# Substitutions in a minibinder against a DUF6129 domain-containing protein

The target is a bacterial DUF6129 domain-containing protein.

Target sequence: MITTNQVNAIAAEIEALGVDESTISVLRQQYQSIHFTYCMDDDLPNNTPVIEHKDFNLYLVDGREHCLCLTNDYEAATGIVVAEVIAD

Starting binder sequence: SEEELLKKKEEAERKYIALRKALKKARQAVKKMSKKDALKVVEKMRKASEAVKKEVEEVVRLTGEPQFKTMLMLIDIAFGNLIKEYNKLN

Predicted structure:
């Protein structure tokens, strides 16, 4: 459902535009089949991000079922959590 | 009513972001509190989380949009992190 090429392109775009609400809006317009949600990274225990960057991590979401869960299965993924890494 | 739905979506997301910031601050603050004082913070954050979840749940019901379902999951995770910090205080 989501490809590694899409995830890499999304990561590059976030790096260029910054982690903020306007970037999320741009991504939602560009990838209308993918849902995007913002959070802070320190809130996602027990999951390995599919993209690790200094300023953000990306996590996949499986939203095909009645309840959503984080996943590392690209074929199951329907959405992306953009998790901001906030430094001191 | 399209305008009213858009306003509900924007308000829910705004409250979600504000709640996430409050939960992060609470998680850090409880590390420096007595367990008794930390419990008061936990109960305040529980009530705030439940209130925001109700508003987000209404948007999910009205729109079906998955990003609002993801917000519900992320609220539960963030509140759970606060509980983990509280439990460390023993």
């Amino acid at each position: 459902m989501i490809t590694t090429n899409q995830v890499n392109a999304i990561a590059a775009e976030i790096e260029a535009l910054g982690v903020d609400e306007s970037t999320i809006s741009v991504l939602r317009q560009q990838y209308q089949s993918i849902h995007f949600t913002y959070c802070m990274d320190d809130d996602l225990p027990n999951n390995t991000p599919v993209i690790e960057h200094k300023d953000f991590n990306l996590y996949l979401v499986d939203g095909r079922e009645h309840c959503l869960c984080l996943t590392n299965d690209y074929e199951a993924a329907t959405g992306i959590v953009v998790a901001e890494v906030i430094a001191d | 009513s399209e305008e009213e739905l858009l306003k509900k979506k924007e308000e829910a997301e705004r409250k979600y972001i504000a709640l996430r910031k409050a939960l992060k601050k609470a998680r850090q603050a409880v590390k420096k509190m007595s367990k008794k004082d930390a419990l008061k913070v936990v109960e305040k954050m529980r009530k705030a989380s439940e209130a925001v979840k109700k508003e987000v749940e209404e948007v999910v019901r009205l729109t079906g949009e998955p990003q609002f379902k993801t917000m519900l999951m992320l609220i539960d995770i963030a509140f759970g992190n606060l509980i983990k910090e509280y439990n460390k205080l023993n």

Every structure and binding outcome described here is computed rather than measured.

## Lysine 44 to alanine

Is changing the binder's lysine 44 to alanine worthwhile? Not for binding, where little change is expected. Neither side chain makes a lasting target contact from this spot on helix 2. The template, meaning the best design so far, remains the starting sequence.

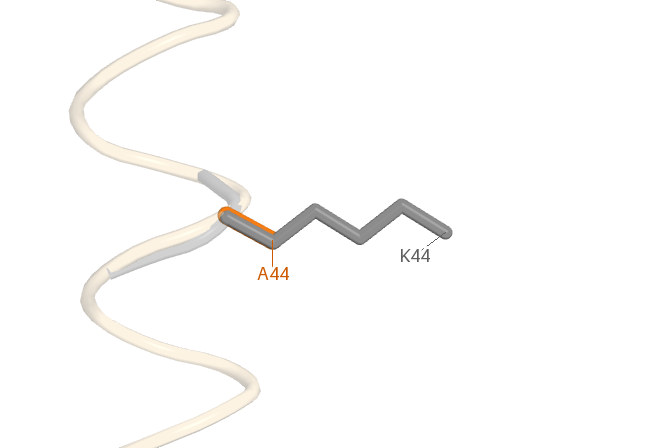
Lysine 44 to alanine, with the old side chain gray and the new one orange; target residues, blue in the close-ups, are too distant to appear here. Dashes in these pictures mark polar contacts in a single prediction; the description keeps to bonds found in a majority of the models.

## Lysine 36 to aspartate and threonine 70 to isoleucine

Does changing lysine 36 to aspartate and threonine 70 to isoleucine compromise binding relative to the template? Yes, predicted binding weakens. Position 36 on helix 2 has no steady target contact either way. On helix 3, Thr70 rests against target Thr37, and the larger Ile70 also reaches Val61 and Leu68. Helix 1 gains contacts, but binder Met73 loses target Leu70. That loss may matter, though neither substitution can be singled out, and neither is kept.

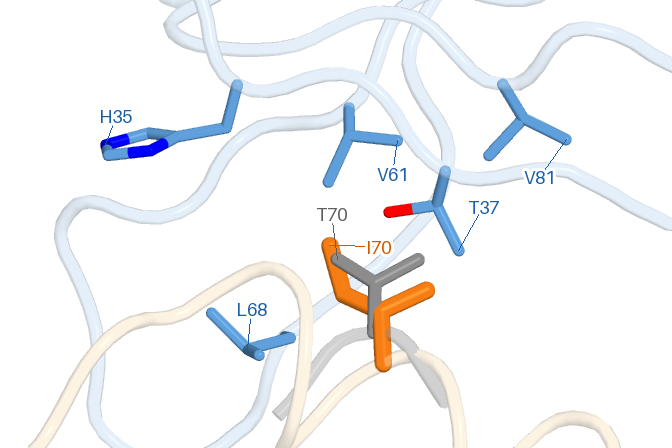
Threonine 70 to isoleucine, with target Thr37, Val61 and Leu68.

## Lysine 21 to asparagine

Assume lysine 21 is changed to asparagine. Is binding predicted to drop? Yes, it is. Both side chains only graze target Met40 from helix 1, and binder Lys24 gains a salt bridge to target Asp42, so the contacts do not explain the decline. The template keeps Lys21.

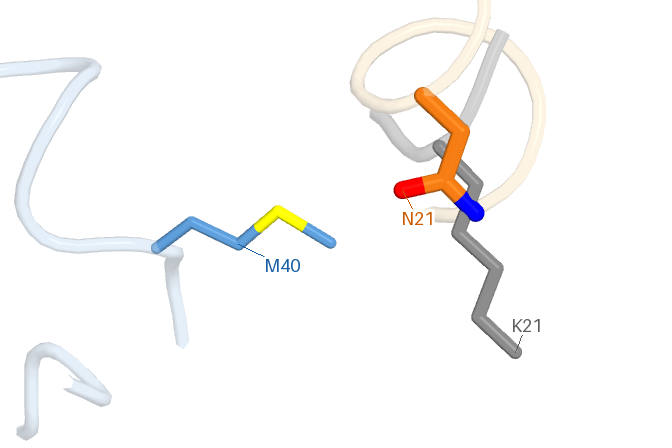
Lysine 21 to asparagine, beside target Met40.

## Lysine 44 to alanine, proline 66 to glycine and isoleucine 77 to lysine

Would changing lysine 44 to alanine, proline 66 to glycine and isoleucine 77 to lysine disrupt binding? No, predicted binding improves. On helix 3, Gly66 only brushes target His35, which Pro66 lies against. Lys77 keeps isoleucine's contact with target Leu44 and adds Leu70, plausibly through its long hydrocarbon stem. Binder Tyr16 also gains contact with target Thr37.

Ala44 still makes no steady contact and is neutral alone, so the benefit probably comes from position 66, position 77 or both. All three substitutions enter the template.

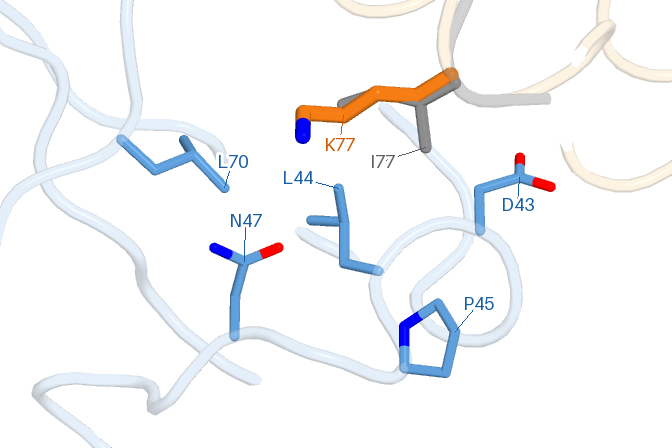
Isoleucine 77 to lysine, with target Asp43, Leu44 and Leu70.

## Arginine 20 to glutamine and leucine 74 to phenylalanine

Is it worth changing arginine 20 to glutamine and leucine 74 to phenylalanine? Probably, yes: a gain in binding is predicted. On helix 1, Arg20 touches target Cys39 and forms a salt bridge with Asp43, whereas Gln20 lies against Tyr38. On helix 3, Leu74 meets target Cys39 and Val81, whereas the bulkier Phe74 meets Cys39, Asp43, Leu44 and Leu68.

The binder shifts, gaining contacts with target Glu21 and losing the backbone hydrogen bond from its Gln67 to target Thr37. This trial alone cannot divide the credit, and both substitutions are carried forward.

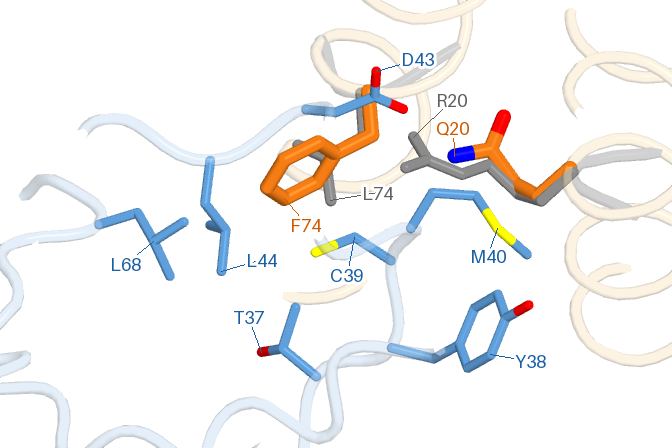
Arginine 20 to glutamine and leucine 74 to phenylalanine, with the old binder overlaid on the new pose near target Tyr38, Cys39, Asp43, Leu44 and Leu68.

## Lysine 77 to isoleucine

Does returning lysine 77 to isoleucine compromise binding? No, the prediction roughly matches the template. In this pose, either residue lies against target Asp43, which suggests that a positive charge is not essential here. Lys77 stays.

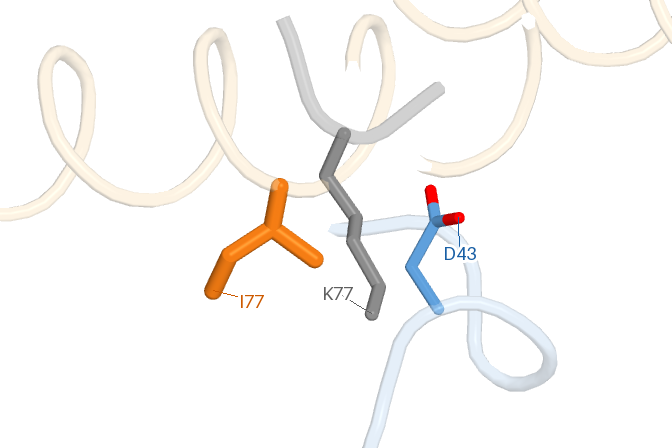
Lysine 77 to isoleucine, beside target Asp43.

## Glutamate 13 to arginine, lysine 31 to glutamine and phenylalanine 74 to histidine

Suppose glutamate 13 is changed to arginine, lysine 31 to glutamine and phenylalanine 74 to histidine. Is binding predicted to drop? Yes, steeply. On helix 1, Glu13 forms a salt bridge with target Arg28, while Arg13 sets two positive charges side by side. Gln31 loses lysine's glancing contact with target Asp88. The more polar His74 retains only target Cys39 among phenylalanine's partners. Repulsion and lost packing could both contribute, and the template is unchanged.

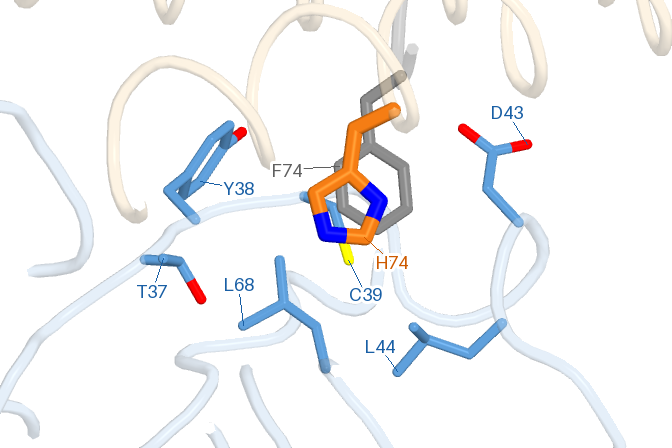
Phenylalanine 74 to histidine, with target Cys39, Asp43, Leu44 and Leu68.

## Lysine 24 to isoleucine

Would changing lysine 24 to isoleucine disrupt binding? Yes, severely, according to the prediction. From helix 1, Lys24 lies against target Met40 and Ile86 and forms salt bridges with Asp42 and Asp88. Ile24 keeps only Met40. A shorter, uncharged side chain apparently suits this acidic patch poorly, and Lys24 is retained.

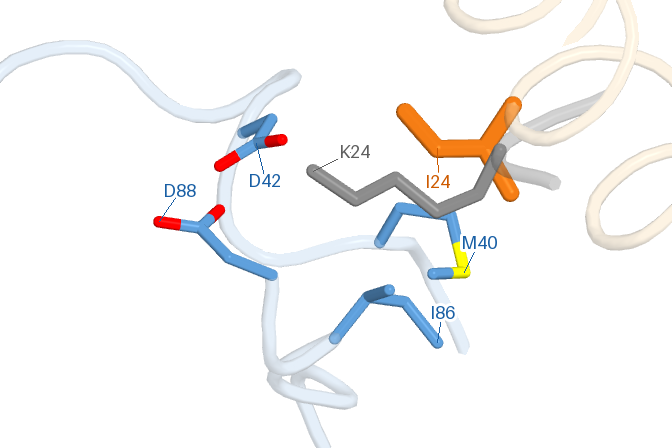
Lysine 24 to isoleucine, with target Met40, Asp42, Ile86 and Asp88.

## Phenylalanine 74 to leucine

Is reverting phenylalanine 74 to leucine worthwhile? Probably, yes, since stronger binding is predicted. Leu74 keeps target Cys39 and trades Asp43, Leu44 and Leu68 for the strand residues Thr37 and Val81. Binder Tyr16 and Gln67 recover target Thr37, and binder Lys69 recovers target Leu68, while binder Glu13 leaves the like-charged target Glu21. Leucine seems to fit against the strands better than the ring does.

This design becomes the template. It differs from the earlier Arg20, Leu74 template only by Gln20, so the gain from that paired trial appears to belong to glutamine.

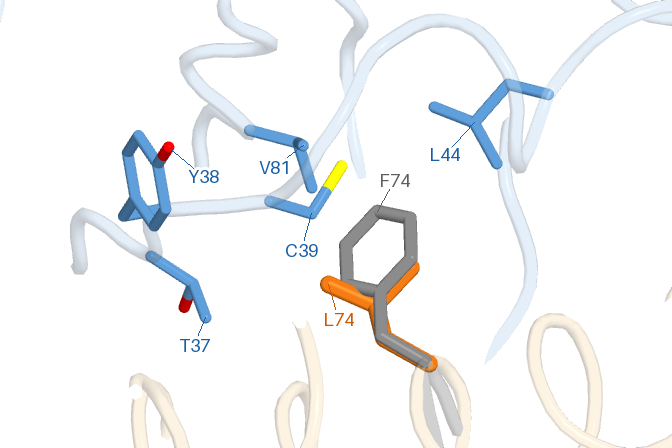
Phenylalanine 74 to leucine, with the old binder overlaid on the new pose near target Thr37, Cys39 and Val81.

## Glutamate 13 to lysine

Does changing glutamate 13 to lysine compromise binding? Yes, computed binding is far weaker. The salt bridge to target Arg28 gives way to two neighbouring positive charges. With no other substitution involved, this is good evidence that the site disfavors a basic residue, which also fits the arginine trial. Glu13 stays.

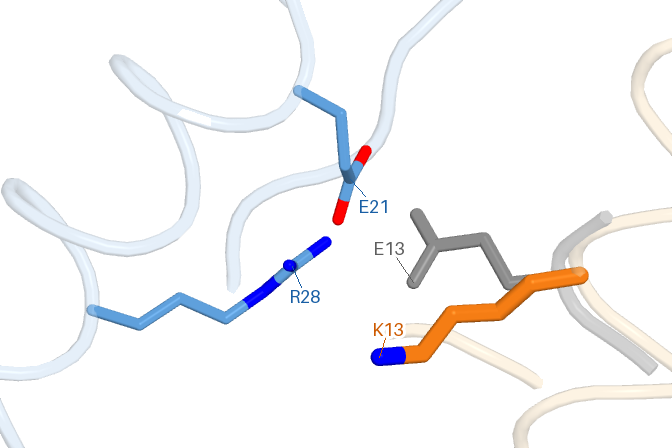
Glutamate 13 to lysine, with target Glu21 and Arg28.

## Lysine 77 to glutamate

Assume lysine 77 is changed to glutamate. Is binding predicted to fall? Yes, by a wide margin. Lys77 lies against target Leu44 and Leu70, but Glu77 merely skims Asp43, and binder Met73 loses target Cys69 and Leu70. Since uncharged isoleucine is tolerated in the earlier pose, the likely problem is a negative charge near target Asp43. The substitution is dropped.

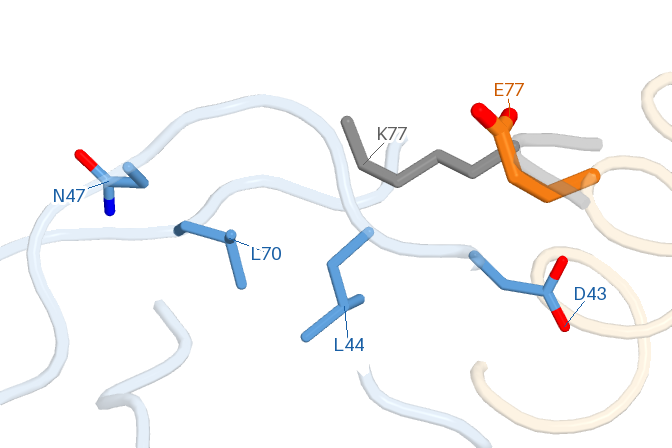
Lysine 77 to glutamate, with target Asp43, Leu44 and Leu70.

## Methionine 73 to leucine, leucine 74 to lysine and lysine 77 to arginine

Would changing methionine 73 to leucine, leucine 74 to lysine and lysine 77 to arginine disrupt binding? Yes, a large loss is predicted. On helix 3, Met73 spans target Leu68, Cys69 and Leu70, while Leu73 holds none of them. Lys74 loses target Thr37 and Val81 and only grazes Cys39 and Asp43. Arg77 gives up target Leu44 and Leu70 for a faint touch on Asp43.

The binder shifts, and its Tyr16 loses a hydrogen bond to the backbone of target Tyr38. Lost hydrophobic packing is the probable cause, although the individual effects cannot be separated. None is kept.

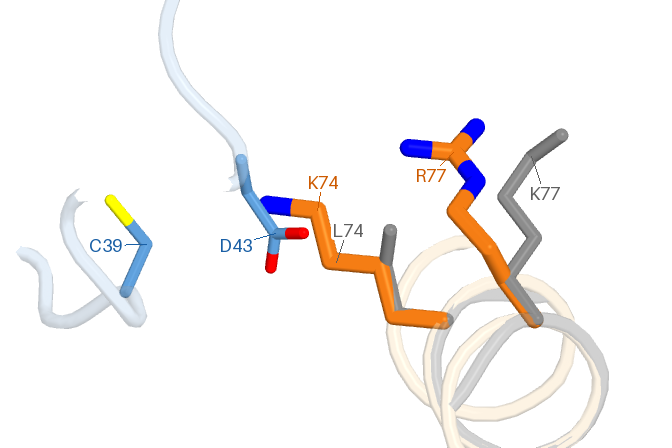
Leucine 74 to lysine and lysine 77 to arginine, with the old binder overlaid on the new pose near target Cys39 and Asp43.

## Glutamate 3 to lysine

Is changing glutamate 3 to lysine worth it? Not for binding, which is expected to stay about level. Neither residue engages the target from the start of helix 1, which probably explains why the same charge reversal costs so much more at position 13. The template keeps Glu3.

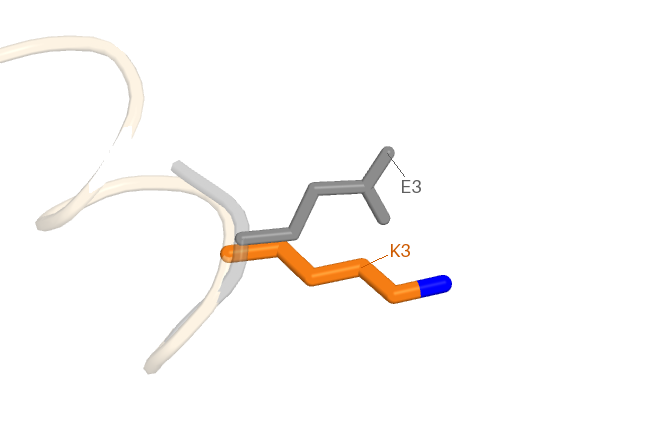
Glutamate 3 to lysine, with no target residue near enough to draw.

## Tyrosine 16 to valine

Does changing tyrosine 16 to valine compromise binding? Yes, modelled binding falls sharply. From helix 1, Tyr16 rests on target Thr37 and hydrogen-bonds to the backbone of Tyr38. Valine, short and lacking a hydroxyl, does neither. Binder Gln67, Lys69 and Met73 lose contacts too, suggesting that tyrosine helps seat helix 3. Tyr16 stays.

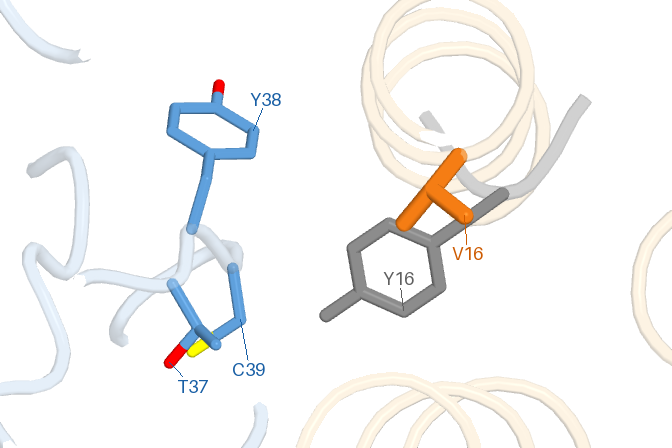
Tyrosine 16 to valine, with target Thr37, Tyr38 and Cys39.

## Arginine 27 to leucine, methionine 73 to glutamine and lysine 84 to arginine

Suppose arginine 27 is changed to leucine, methionine 73 to glutamine and lysine 84 to arginine. Is binding predicted to drop? Yes, greatly. Helix 1 loses the salt bridges from Arg27 to target Asp42 and Asp43. Helix 3 loses Met73's hold on target Leu68, Cys69 and Leu70, along with Lys84's light touch on target Asn46. No replacement makes a lasting contact, and the binder shifts. The first two losses look the most costly, but neither is tested alone. The template stands.

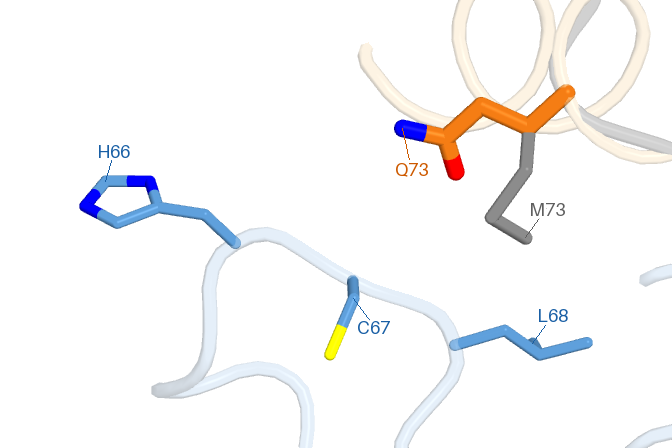
Methionine 73 to glutamine, with the old binder overlaid on the new pose near target His66, Cys67 and Leu68.

## Glutamine 20 to methionine

Would changing glutamine 20 to methionine disrupt binding? No, it is predicted to enhance it. Gln20 only brushes target Met40 and Asp43, whereas Met20 settles against Asp43. Binder Lys24 adds packing against target Asp42, though binder Lys21 loses target Met40. Since arginine fares worse than glutamine despite its salt bridge, this site seems to reward the fit of a flexible, neutral side chain over charge pairing. Met20 is kept.

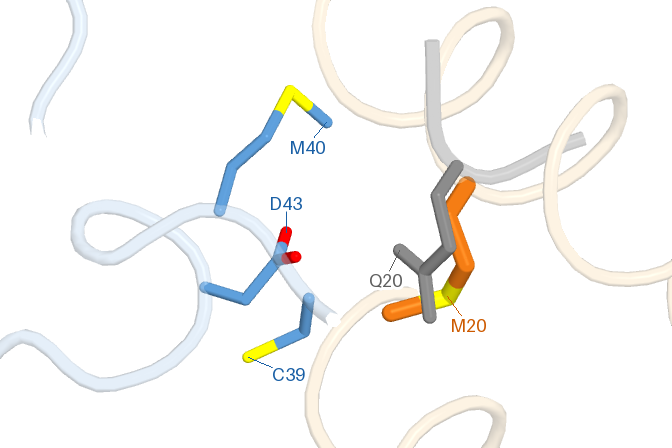
Glutamine 20 to methionine, with target Cys39, Met40 and Asp43.

## What this target wants from a binder

The best design overall combines arginine 20 to methionine, lysine 44 to alanine, proline 66 to glycine and isoleucine 77 to lysine. Its interface is modelled with confidence, and its predicted binding is far better than that of the starting design.

Final binder sequence: SEEELLKKKEEAERKYIALMKALKKARQAVKKMSKKDALKVVEAMRKASEAVKKEVEEVVRLTGEGQFKTMLMLIDKAFGNLIKEYNKLN

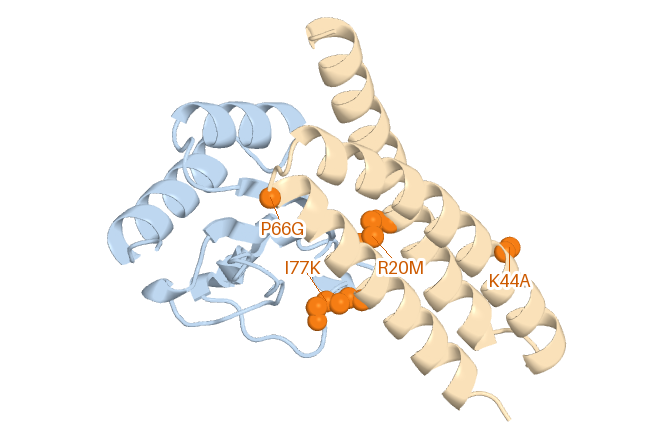
The final complex, with the target pale blue, the binder pale orange and side chains that differ from the start as orange spheres.

On binder helix 1, the predictions favor complementary charges: Glu13 opposite target Arg28, Lys24 opposite Asp42, and probably Arg27 opposite Asp42 and Asp43. Between them, they favor Tyr16, which reaches the backbone of target Tyr38, and a flexible, neutral Met20.

On binder helix 3, they favor hydrophobic packing: Leu74 against target Cys39 and Val81, Lys77 against target Leu70, and probably Met73 along the target loop from Leu68 to Leu70. The better of the two poses compared at position 74 also keeps the backbone hydrogen bond from binder Gln67 to target Thr37.

The predictions argue against a positive charge at binder position 13, a negative charge at 77, short hydrophobic replacements at 16 or 24, and a bulky ring at 74. Polar residues at 73 or 74 also look unfavorable, although they appear only alongside other substitutions. The single substitutions away from the interface, at positions 3 and 44, leave predicted binding about the same.